# Reading a nanobody interface on a DUF86 protein

The target is a DUF86 domain-containing protein from Actinomycetes, possibly a single domain of it: MSISDRDRATLQDILAFGREAEDLVSRGRSTYDSDVMLQRAAQMICLSLGEAAKRLSDEVMQAHPGIRFRMMVALRDKVAHGYQILDTQVIWDTIATAVPADIAKVRNLL

The starting binder is a nanobody: QVQLVESGGGLVQAGGSLRLSCAASESIFDTHNMGWFRQAPGPEREFVATILLIPGSTYYRNSVKGRFTISRDNAKNTVYLQMNNMKPEDTAVYYCAAYDGLSRRPFGGSAYWGQGTQVTVSS

In silico complex, binder last:
């Protein structure tokens, strides 16, 4: 099954946001903890991943159930609709551990 | 009305093991982080463990790391706390909690709570 041009472009966007997450994480946890701008950037990366995942066809999501695209969408909703202060450690663990695992699978798909 | 039902508490000897269960309604279980807190004699309820709905990560109080494990059973809408190598300081009333957000703990005290189950560790 070929991936449509639209879905391919969306998957490439997801990879780009994954590289942003990787770059942010490479600056280290201590730097992240002391820099509100990096904390905001991490939140924006989560939003961007979810927005991109929302654009994927059901066909692509169903063909690759091992990639947690629906989790990316749900993560975006929690960040966007949070009525409480977001826990910066949870955001860090998300982009440092959970997101990279799925990004690696997306990379292998393309 | 949301109900969280804890079970599995009791008396255990130091070094022993106990497993707590918390059953939740499907609507709460599918939309909330789940966690365990405890209250020994004194005013404060302390964090023990949480499992976030998203991204599925787990967090533990330092004093229980390596001894306690939190897990989810999606088929039974139940969260478990496996407590191994128990110590007298683990004696407390254990409460199950369900809360929303991307947080290791209920921010602002907003959470659904169970009625609690007593755990007593004899020396």
């Amino acid at each position: 099954m070929s991936i449509s041009d639209r879905d391919r472009a969306t998957l490439q966007d997801i990879l780009a946001f994954g590289r942003e997450a990787e770059d942010l994480v490479s600056r280290g946890r201590s730097t992240y903890d002391s820099d509100v701008m990096l904390q905001r950037a991490a939140q924006m990366i989560c939003l961007s991943l979810g927005e991109a995942a929302k654009r994927l066809s059901d066909e692509v999501m169903q063909a690759h159930p091992g990639i947690r695209f629906r989790m990316m969408v749900a993560l975006r909703d929690k960040v966007a609709h949070g009525y409480q202060i977001l826990d910066t450690q949870v955001i860090w663990d998300t982009i440092a551990t959970a997101v990279p695992a799925d990004i690696a699978k997306v990379r292998n798909l393309l | 009305q949301v109900q969280l039902v804890e079970s599995g508490g009791g008396l255990v000897q130091a070094g022993g093991s106990l497993r707590l269960s918390c059953a939740a309604s499907e609507s709460i279980f599918d939309t909330h982080n789940m966690g365990w807190f405890r209250q020994a004699p004194g005013p404060e309820r302390e964090f023990v463990a949480t499992i976030l709905l998203i991204p599925g990560s787990t967090y533990y109080r330092n004093s229980v790391k390596g001894r306690f494990t939190i897990s989810r059973d999606n088929a039974k809408n139940t969260v478990y706390l496996q407590m191994n190598n128990m110590k007298p300081e683990d004696t407390a009333v254990y409460y199950c909690a369900a809360y929303d957000g991307l947080s290791r703990r209920p921010f602002g005290g907003s959470a659904y709570w169970g009625q609690g189950t007593q755990v007593t560790v004899s020396s």

Numbering runs sequentially along each chain, without an antibody scheme. All structures and binding effects here come from computed models, not measurements.

The target site combines helical residues, including M71, A74, L75, K78, Q89, V90, D93, T94 and A98, with a loop carrying I85, L86 and D87. The binder reaches it through CDR2 and CDR3. Each round applies replacements to the working design, the best so far.

## Round 1: G108→D

Binder G108, in CDR3, has no stable contact with the target. Probably, G108→D leaves the binder holding the target about as tightly. Aspartate finds no partner either, which may explain why the added charge matters little. The working design is unchanged.

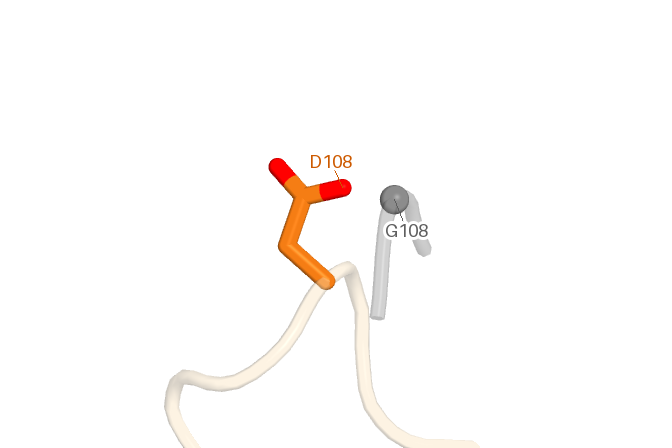
G108→D, with no target residue near enough to draw; close-ups show old side chains in gray, new ones in orange and target residues in blue. Here and below, any dashes link polar atoms that lie close in one sampled model; only those that persist from model to model count as bonds in the text.

## Round 2: Y59→M

Binder Y59, in CDR2, rests against target V90 and D93 and hydrogen-bonds to D93. With Y59→M in place, the target is predicted to be engaged far worse than by the working design. No reliable binding arrangement emerges. Methionine offers hydrophobic surface but lacks the flat ring and hydroxyl, either of which may be needed here. Tyrosine stays.

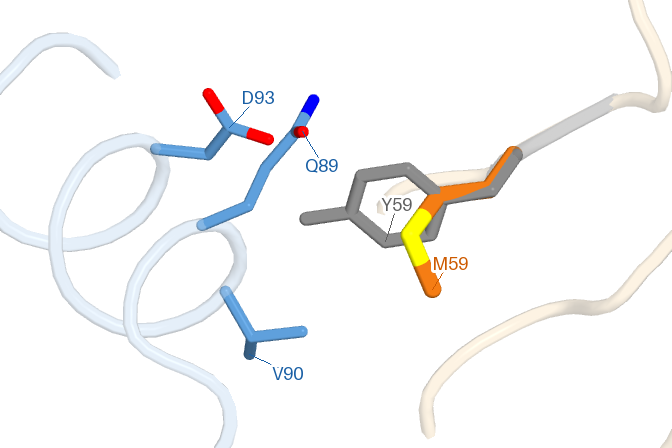
Y59→M laid onto the earlier design's pose, beside target Q89, V90 and D93.

## Round 3: I54→P and L102→F

Binder I54, in CDR2, lies against target M71, A74, L75 and K78. Binder L102, in CDR3, contacts target L75, K78 and L86, and its backbone hydrogen-bonds to that of D87. Introduced together, these replacements give a predicted affinity that is severely compromised. The complex cannot be modelled with confidence. Proline restricts the backbone and phenylalanine adds rigid bulk, but this round cannot separate their effects. Neither is kept.

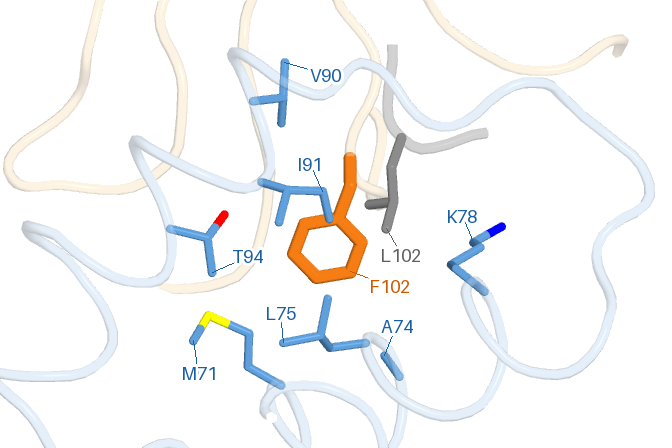
L102→F among target residues including L75, K78, V90 and I91.

## Round 4: L52→D and L102→M

Binder L52, in CDR2, touches target V90, while L102 sits against L75, K78 and L86. Probably, L52→D with L102→M leaves the binder gripping the target much less tightly. Its placement becomes uncertain. A carboxylate beside valine could be costly to strip of water, and flexible methionine might fit less snugly than leucine. Both leucines remain.

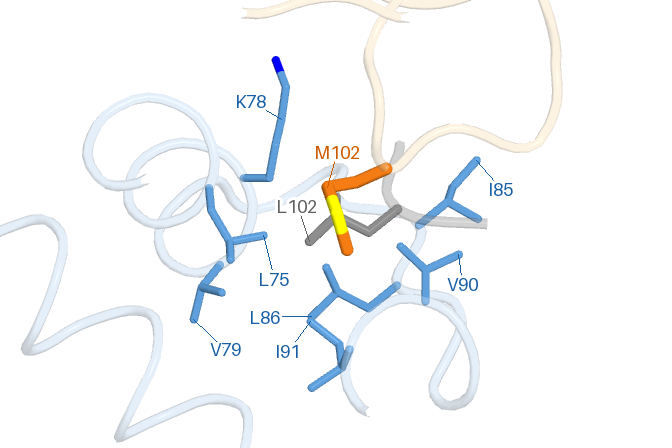
L102→M near target L75, K78, V79, L86 and V90.

## Round 5: D100→S and F107→Y

In CDR3, binder D100 forms a salt bridge with target K78, and F107 leans on target Q84 and I85. With D100→S and F107→Y in place, modelled engagement is worse than for the working design. S100 has no lasting contact and Y107 keeps only I85, although binder L102 gains V90. Losing the charge pair is a plausible cause, but the tyrosine could contribute. Both are discarded.

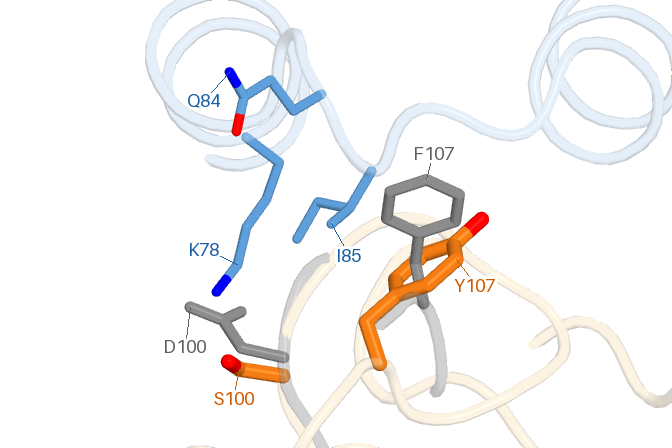
D100→S and F107→Y with target K78, Q84 and I85.

## Round 6: S57→L and G108→D

Neither binder S57, in CDR2, nor G108 touches the target consistently. Introduced into the binder, S57→L and G108→D give an improved predicted affinity. L57 now packs against target D93, while D108 still has no partner. Since G108→D alone was neutral, leucine is the likely source, perhaps because it covers helix surface that serine cannot reach. Both replacements enter the working design.

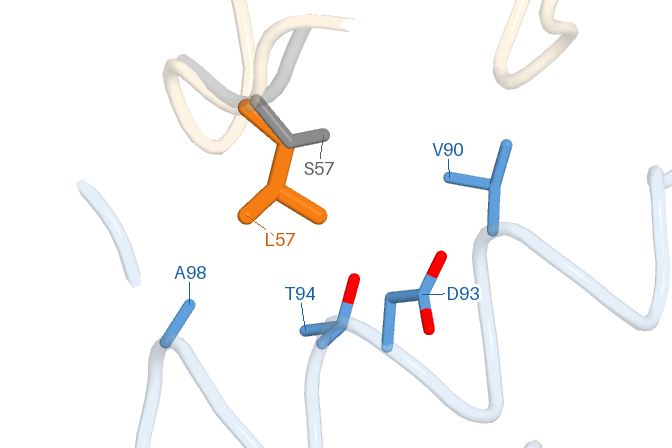
S57→L beside target V90, D93, T94 and A98.

## Round 7: Y59→E

Binder Y59 still contacts target V90 and hydrogen-bonds to D93. Probably, Y59→E leaves the binder attached far less tightly. The model settles on no dependable arrangement. As with methionine, the ring and hydroxyl are gone, and glutamate may also repel D93. The replacement is dropped.

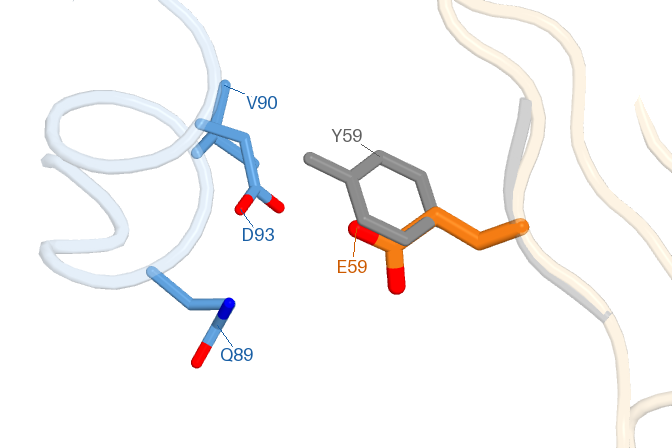
Y59→E laid onto the earlier design's pose, near target Q89, V90 and D93.

## Round 8: I54→P and F107→Y

In the current model, binder I54 touches target A74 and L75, and F107 touches Q84 and I85. With I54→P and F107→Y in place, the target is expected to be engaged about as well as by the working design. P54 meets A74, L75 and K78, and Y107 retains I85, so both apparently supply enough nonpolar surface. This shifts suspicion toward L102→F in round 3 and D100→S in round 5, although the background has since changed. The working design stands.

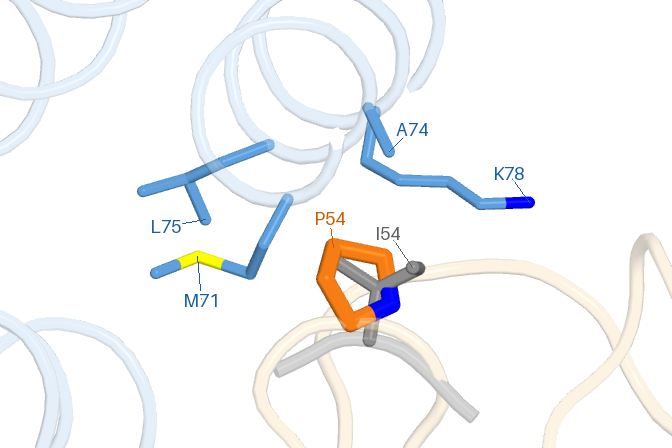
I54→P against target M71, A74, L75 and K78.

## Round 9: L102→S and R104→E

Binder L102 contacts target L75, K78 and L86 and pairs with the D87 backbone. Its CDR3 neighbor R104 touches target Q89 and makes a salt bridge and a backbone hydrogen bond with D87. Introduced together, the replacements give a computed affinity that is greatly compromised. No convincing complex results. Serine gives up hydrophobic bulk and glutamate brings a like charge toward D87, so either could be responsible. Neither goes forward.

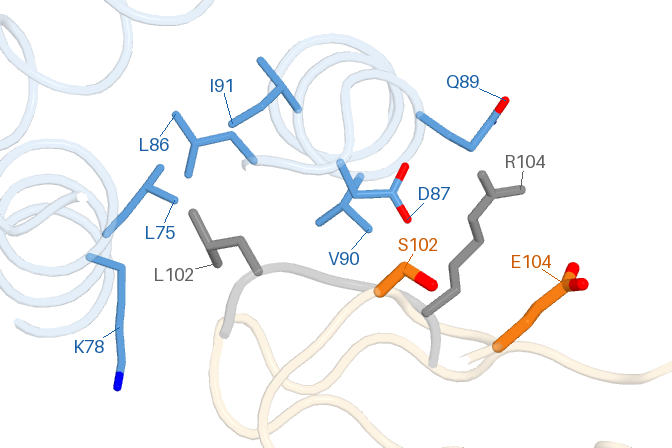
L102→S and R104→E laid onto the earlier design's pose, with target L75, K78, L86, D87 and Q89.

## Round 10: R104→P and D108→G

Binder R104 engages target D87 and Q89, whereas D108 has no steady partner. Probably, R104→P with D108→G leaves the binder holding the target less tightly. P104 merely rests on D87, without the polar bonds or the Q89 contact, and G108 remains out of touch. Position 108 made little difference earlier, so proline is the likelier cause. It cannot donate a hydrogen bond and may distort the loop. R104 and D108 stay.

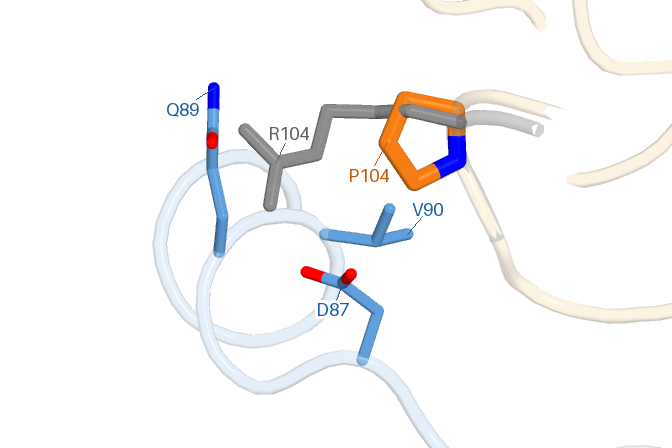
R104→P next to target D87, Q89 and V90.

## Round 11: Y59→R

Binder Y59 lies over target V90 and D93, hydrogen-bonding to the latter. With Y59→R in place, predicted engagement is far poorer than for the working design. The binder again lacks a trustworthy placement, even though arginine could in principle pair with D93. Methionine, glutamate and arginine differ in charge yet fare alike, suggesting that tyrosine's shape and hydroxyl position are what count. Y59 is retained.

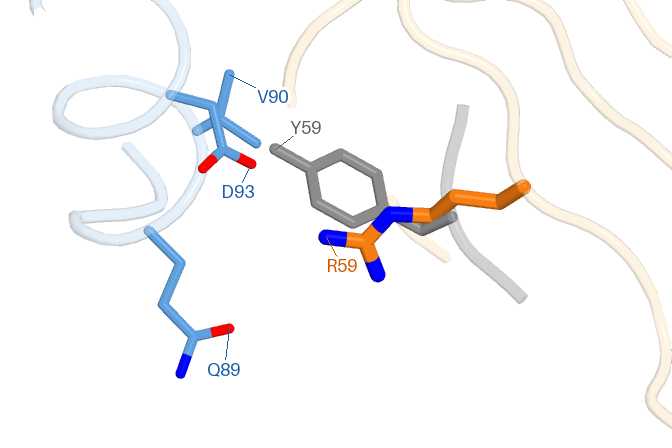
Y59→R alongside target Q89, V90 and D93.

## Round 12: L102→H and F107→L

Binder L102 fits against target L75, K78 and L86, and F107 against Q84 and I85. Introduced into the binder, L102→H and F107→L give an expected affinity that is heavily compromised. The modelled arrangement is too uncertain to read contacts from. Histidine's polar ring may suit leucine's largely hydrophobic surroundings poorly, though the smaller residue at 107 could also matter. Both are set aside.

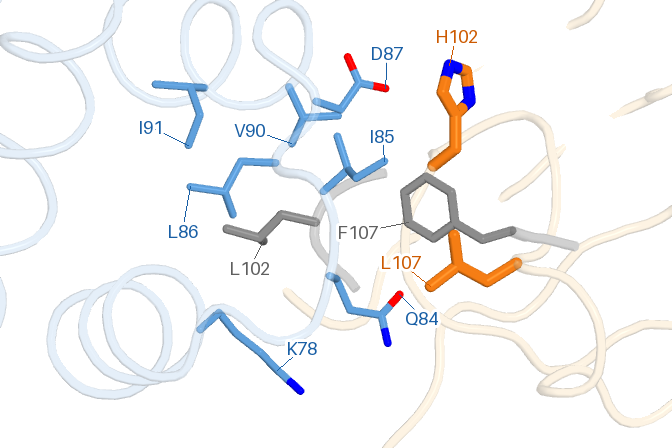
L102→H and F107→L laid onto the earlier design's pose, with target residues including K78, Q84, I85 and L86.

## Round 13: H32→Y and Y99→W

Binder H32, in CDR1, and Y99, in CDR3, make no persistent target contacts. Probably, H32→Y with Y99→W leaves the binder holding the target more tightly. Neither new ring makes one either, but binder R104 gains contact with target V90. Larger aromatics might brace the loops, although the contacts do not establish this or single out either replacement. Both join the working design.

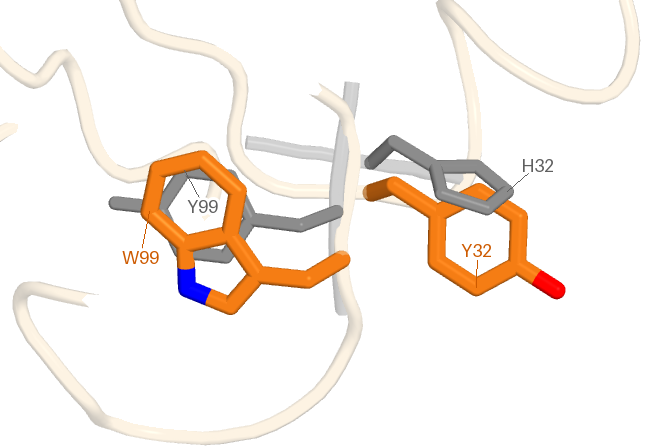
H32→Y and Y99→W, with no target residue close enough to draw.

## Round 14: I54→V and S103→K

Binder I54 now covers target M71, A74, L75 and K78, while S103, in CDR3, only grazes I85, D87 and V90. With I54→V and S103→K in place, the target is predicted to be engaged about as well as by the working design. V54 loses K78 but keeps the hydrophobic partners, and K103 just brushes D87 and V90 without forming a salt bridge. The essential packing seems preserved. Neither is adopted.

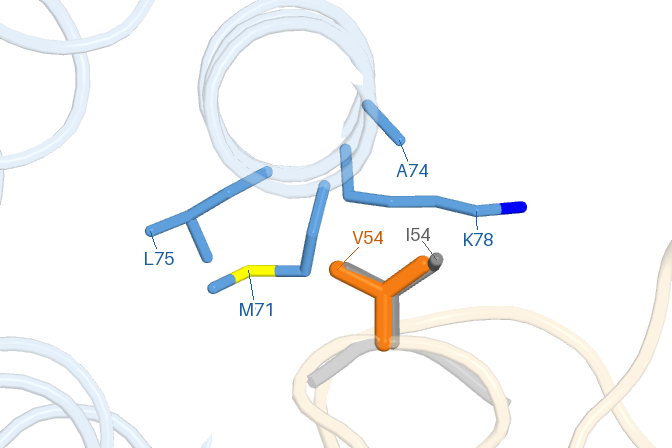
I54→V facing target M71, A74, L75 and K78.

## Round 15: L57→F and R104→P

Binder L57 contacts target D93. Binder R104 makes polar bonds with target D87 and Q89 and also touches V90. Introduced together, the replacements give a modelled affinity that is sharply compromised. F57 spreads across D93, T94 and A98, while P104 keeps only packing against D87. Meanwhile, binder P55 loses target T94, A98 and its backbone hydrogen bond to R68. Phenylalanine may displace P55, compounding the suspected cost of proline at 104. Both are rejected.

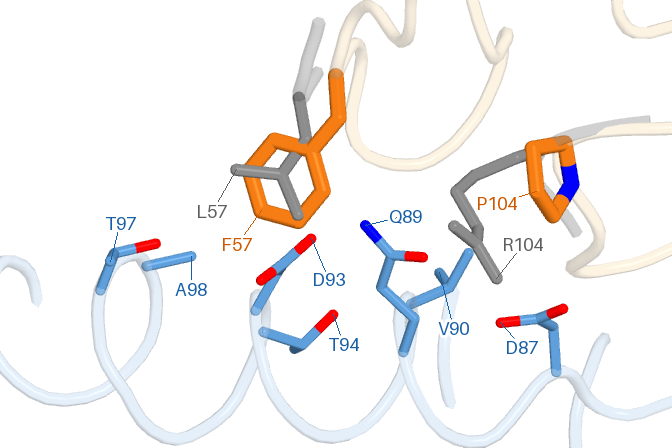
L57→F and R104→P with target residues including D87, Q89, D93, T94 and A98.

## Round 16: R104→Q and F107→L

Binder R104 engages target D87, Q89 and V90, and F107 now rests on I85. Probably, R104→Q with F107→L leaves the binder holding the target about as tightly. Q104 keeps only the hydrogen bond to Q89, and L107 scarcely reaches Q84. The D87 salt bridge therefore looks dispensable, so proline's trouble may lie in its rigidity or the loss of Q89. Tolerance of L107 also points toward histidine in round 12. The working design is unchanged.

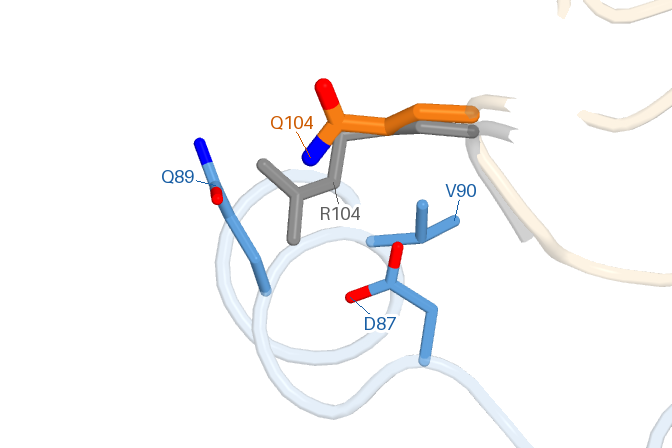
R104→Q beside target D87, Q89 and V90.

## Round 17: L52→I

Binder L52 packs against target V90. With L52→I in place, the target is predicted to be engaged better than by the working design. I52 makes only glancing contact with V90, so direct packing does not explain the gain. Its branching near the backbone might help position CDR2. The replacement is kept.

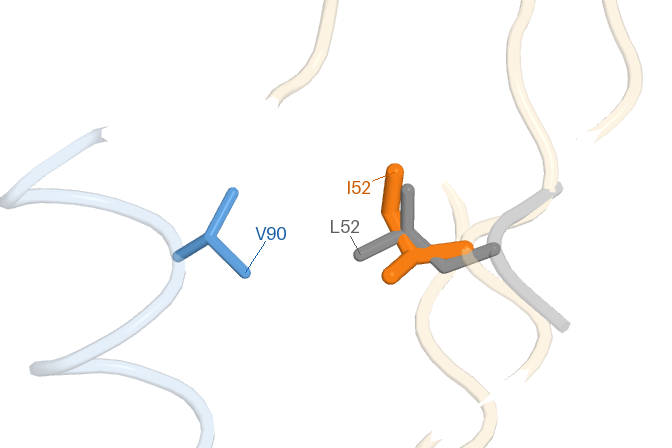
L52→I near target V90.

## The final design

The best design overall carries H32→Y, L52→I, S57→L, Y99→W and G108→D. It is predicted to bind far better than the start, with a confidently modelled interface.

Its sequence is: QVQLVESGGGLVQAGGSLRLSCAASESIFDTYNMGWFRQAPGPEREFVATIILIPGLTYYRNSVKGRFTISRDNAKNTVYLQMNNMKPEDTAVYYCAAWDGLSRRPFDGSAYWGQGTQVTVSS

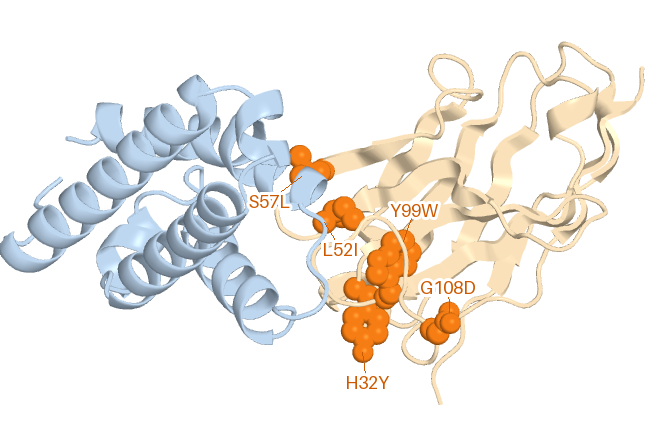
The final complex, with the target pale blue, the binder pale orange and side chains that differ from the start as orange spheres.

## What this target wants

In CDR2, the predictions favor Y59 against target V90 and D93, with leucine at 57 beside it. Position 54 accepts isoleucine, valine or proline against target A74 and L75, and P55 should stay seated on T94 and A98.

In CDR3, they favor an aspartate at 100 paired with target K78, and leucine at 102 against L75 and K78, its backbone bonded to D87. Every alternative at 102 fared badly, though always alongside another replacement. Position 104 accepts arginine or glutamine, both hydrogen-bonding to target Q89, while 103, 107 and 108 appear more forgiving. With little or no direct contact, I52 and the Y32–W99 combination are also favored.

The predictions argue against methionine, glutamate or arginine at 59 and proline at 104. On evidence from paired replacements alone, they also discourage acids at 52 or 104 and phenylalanine at 57.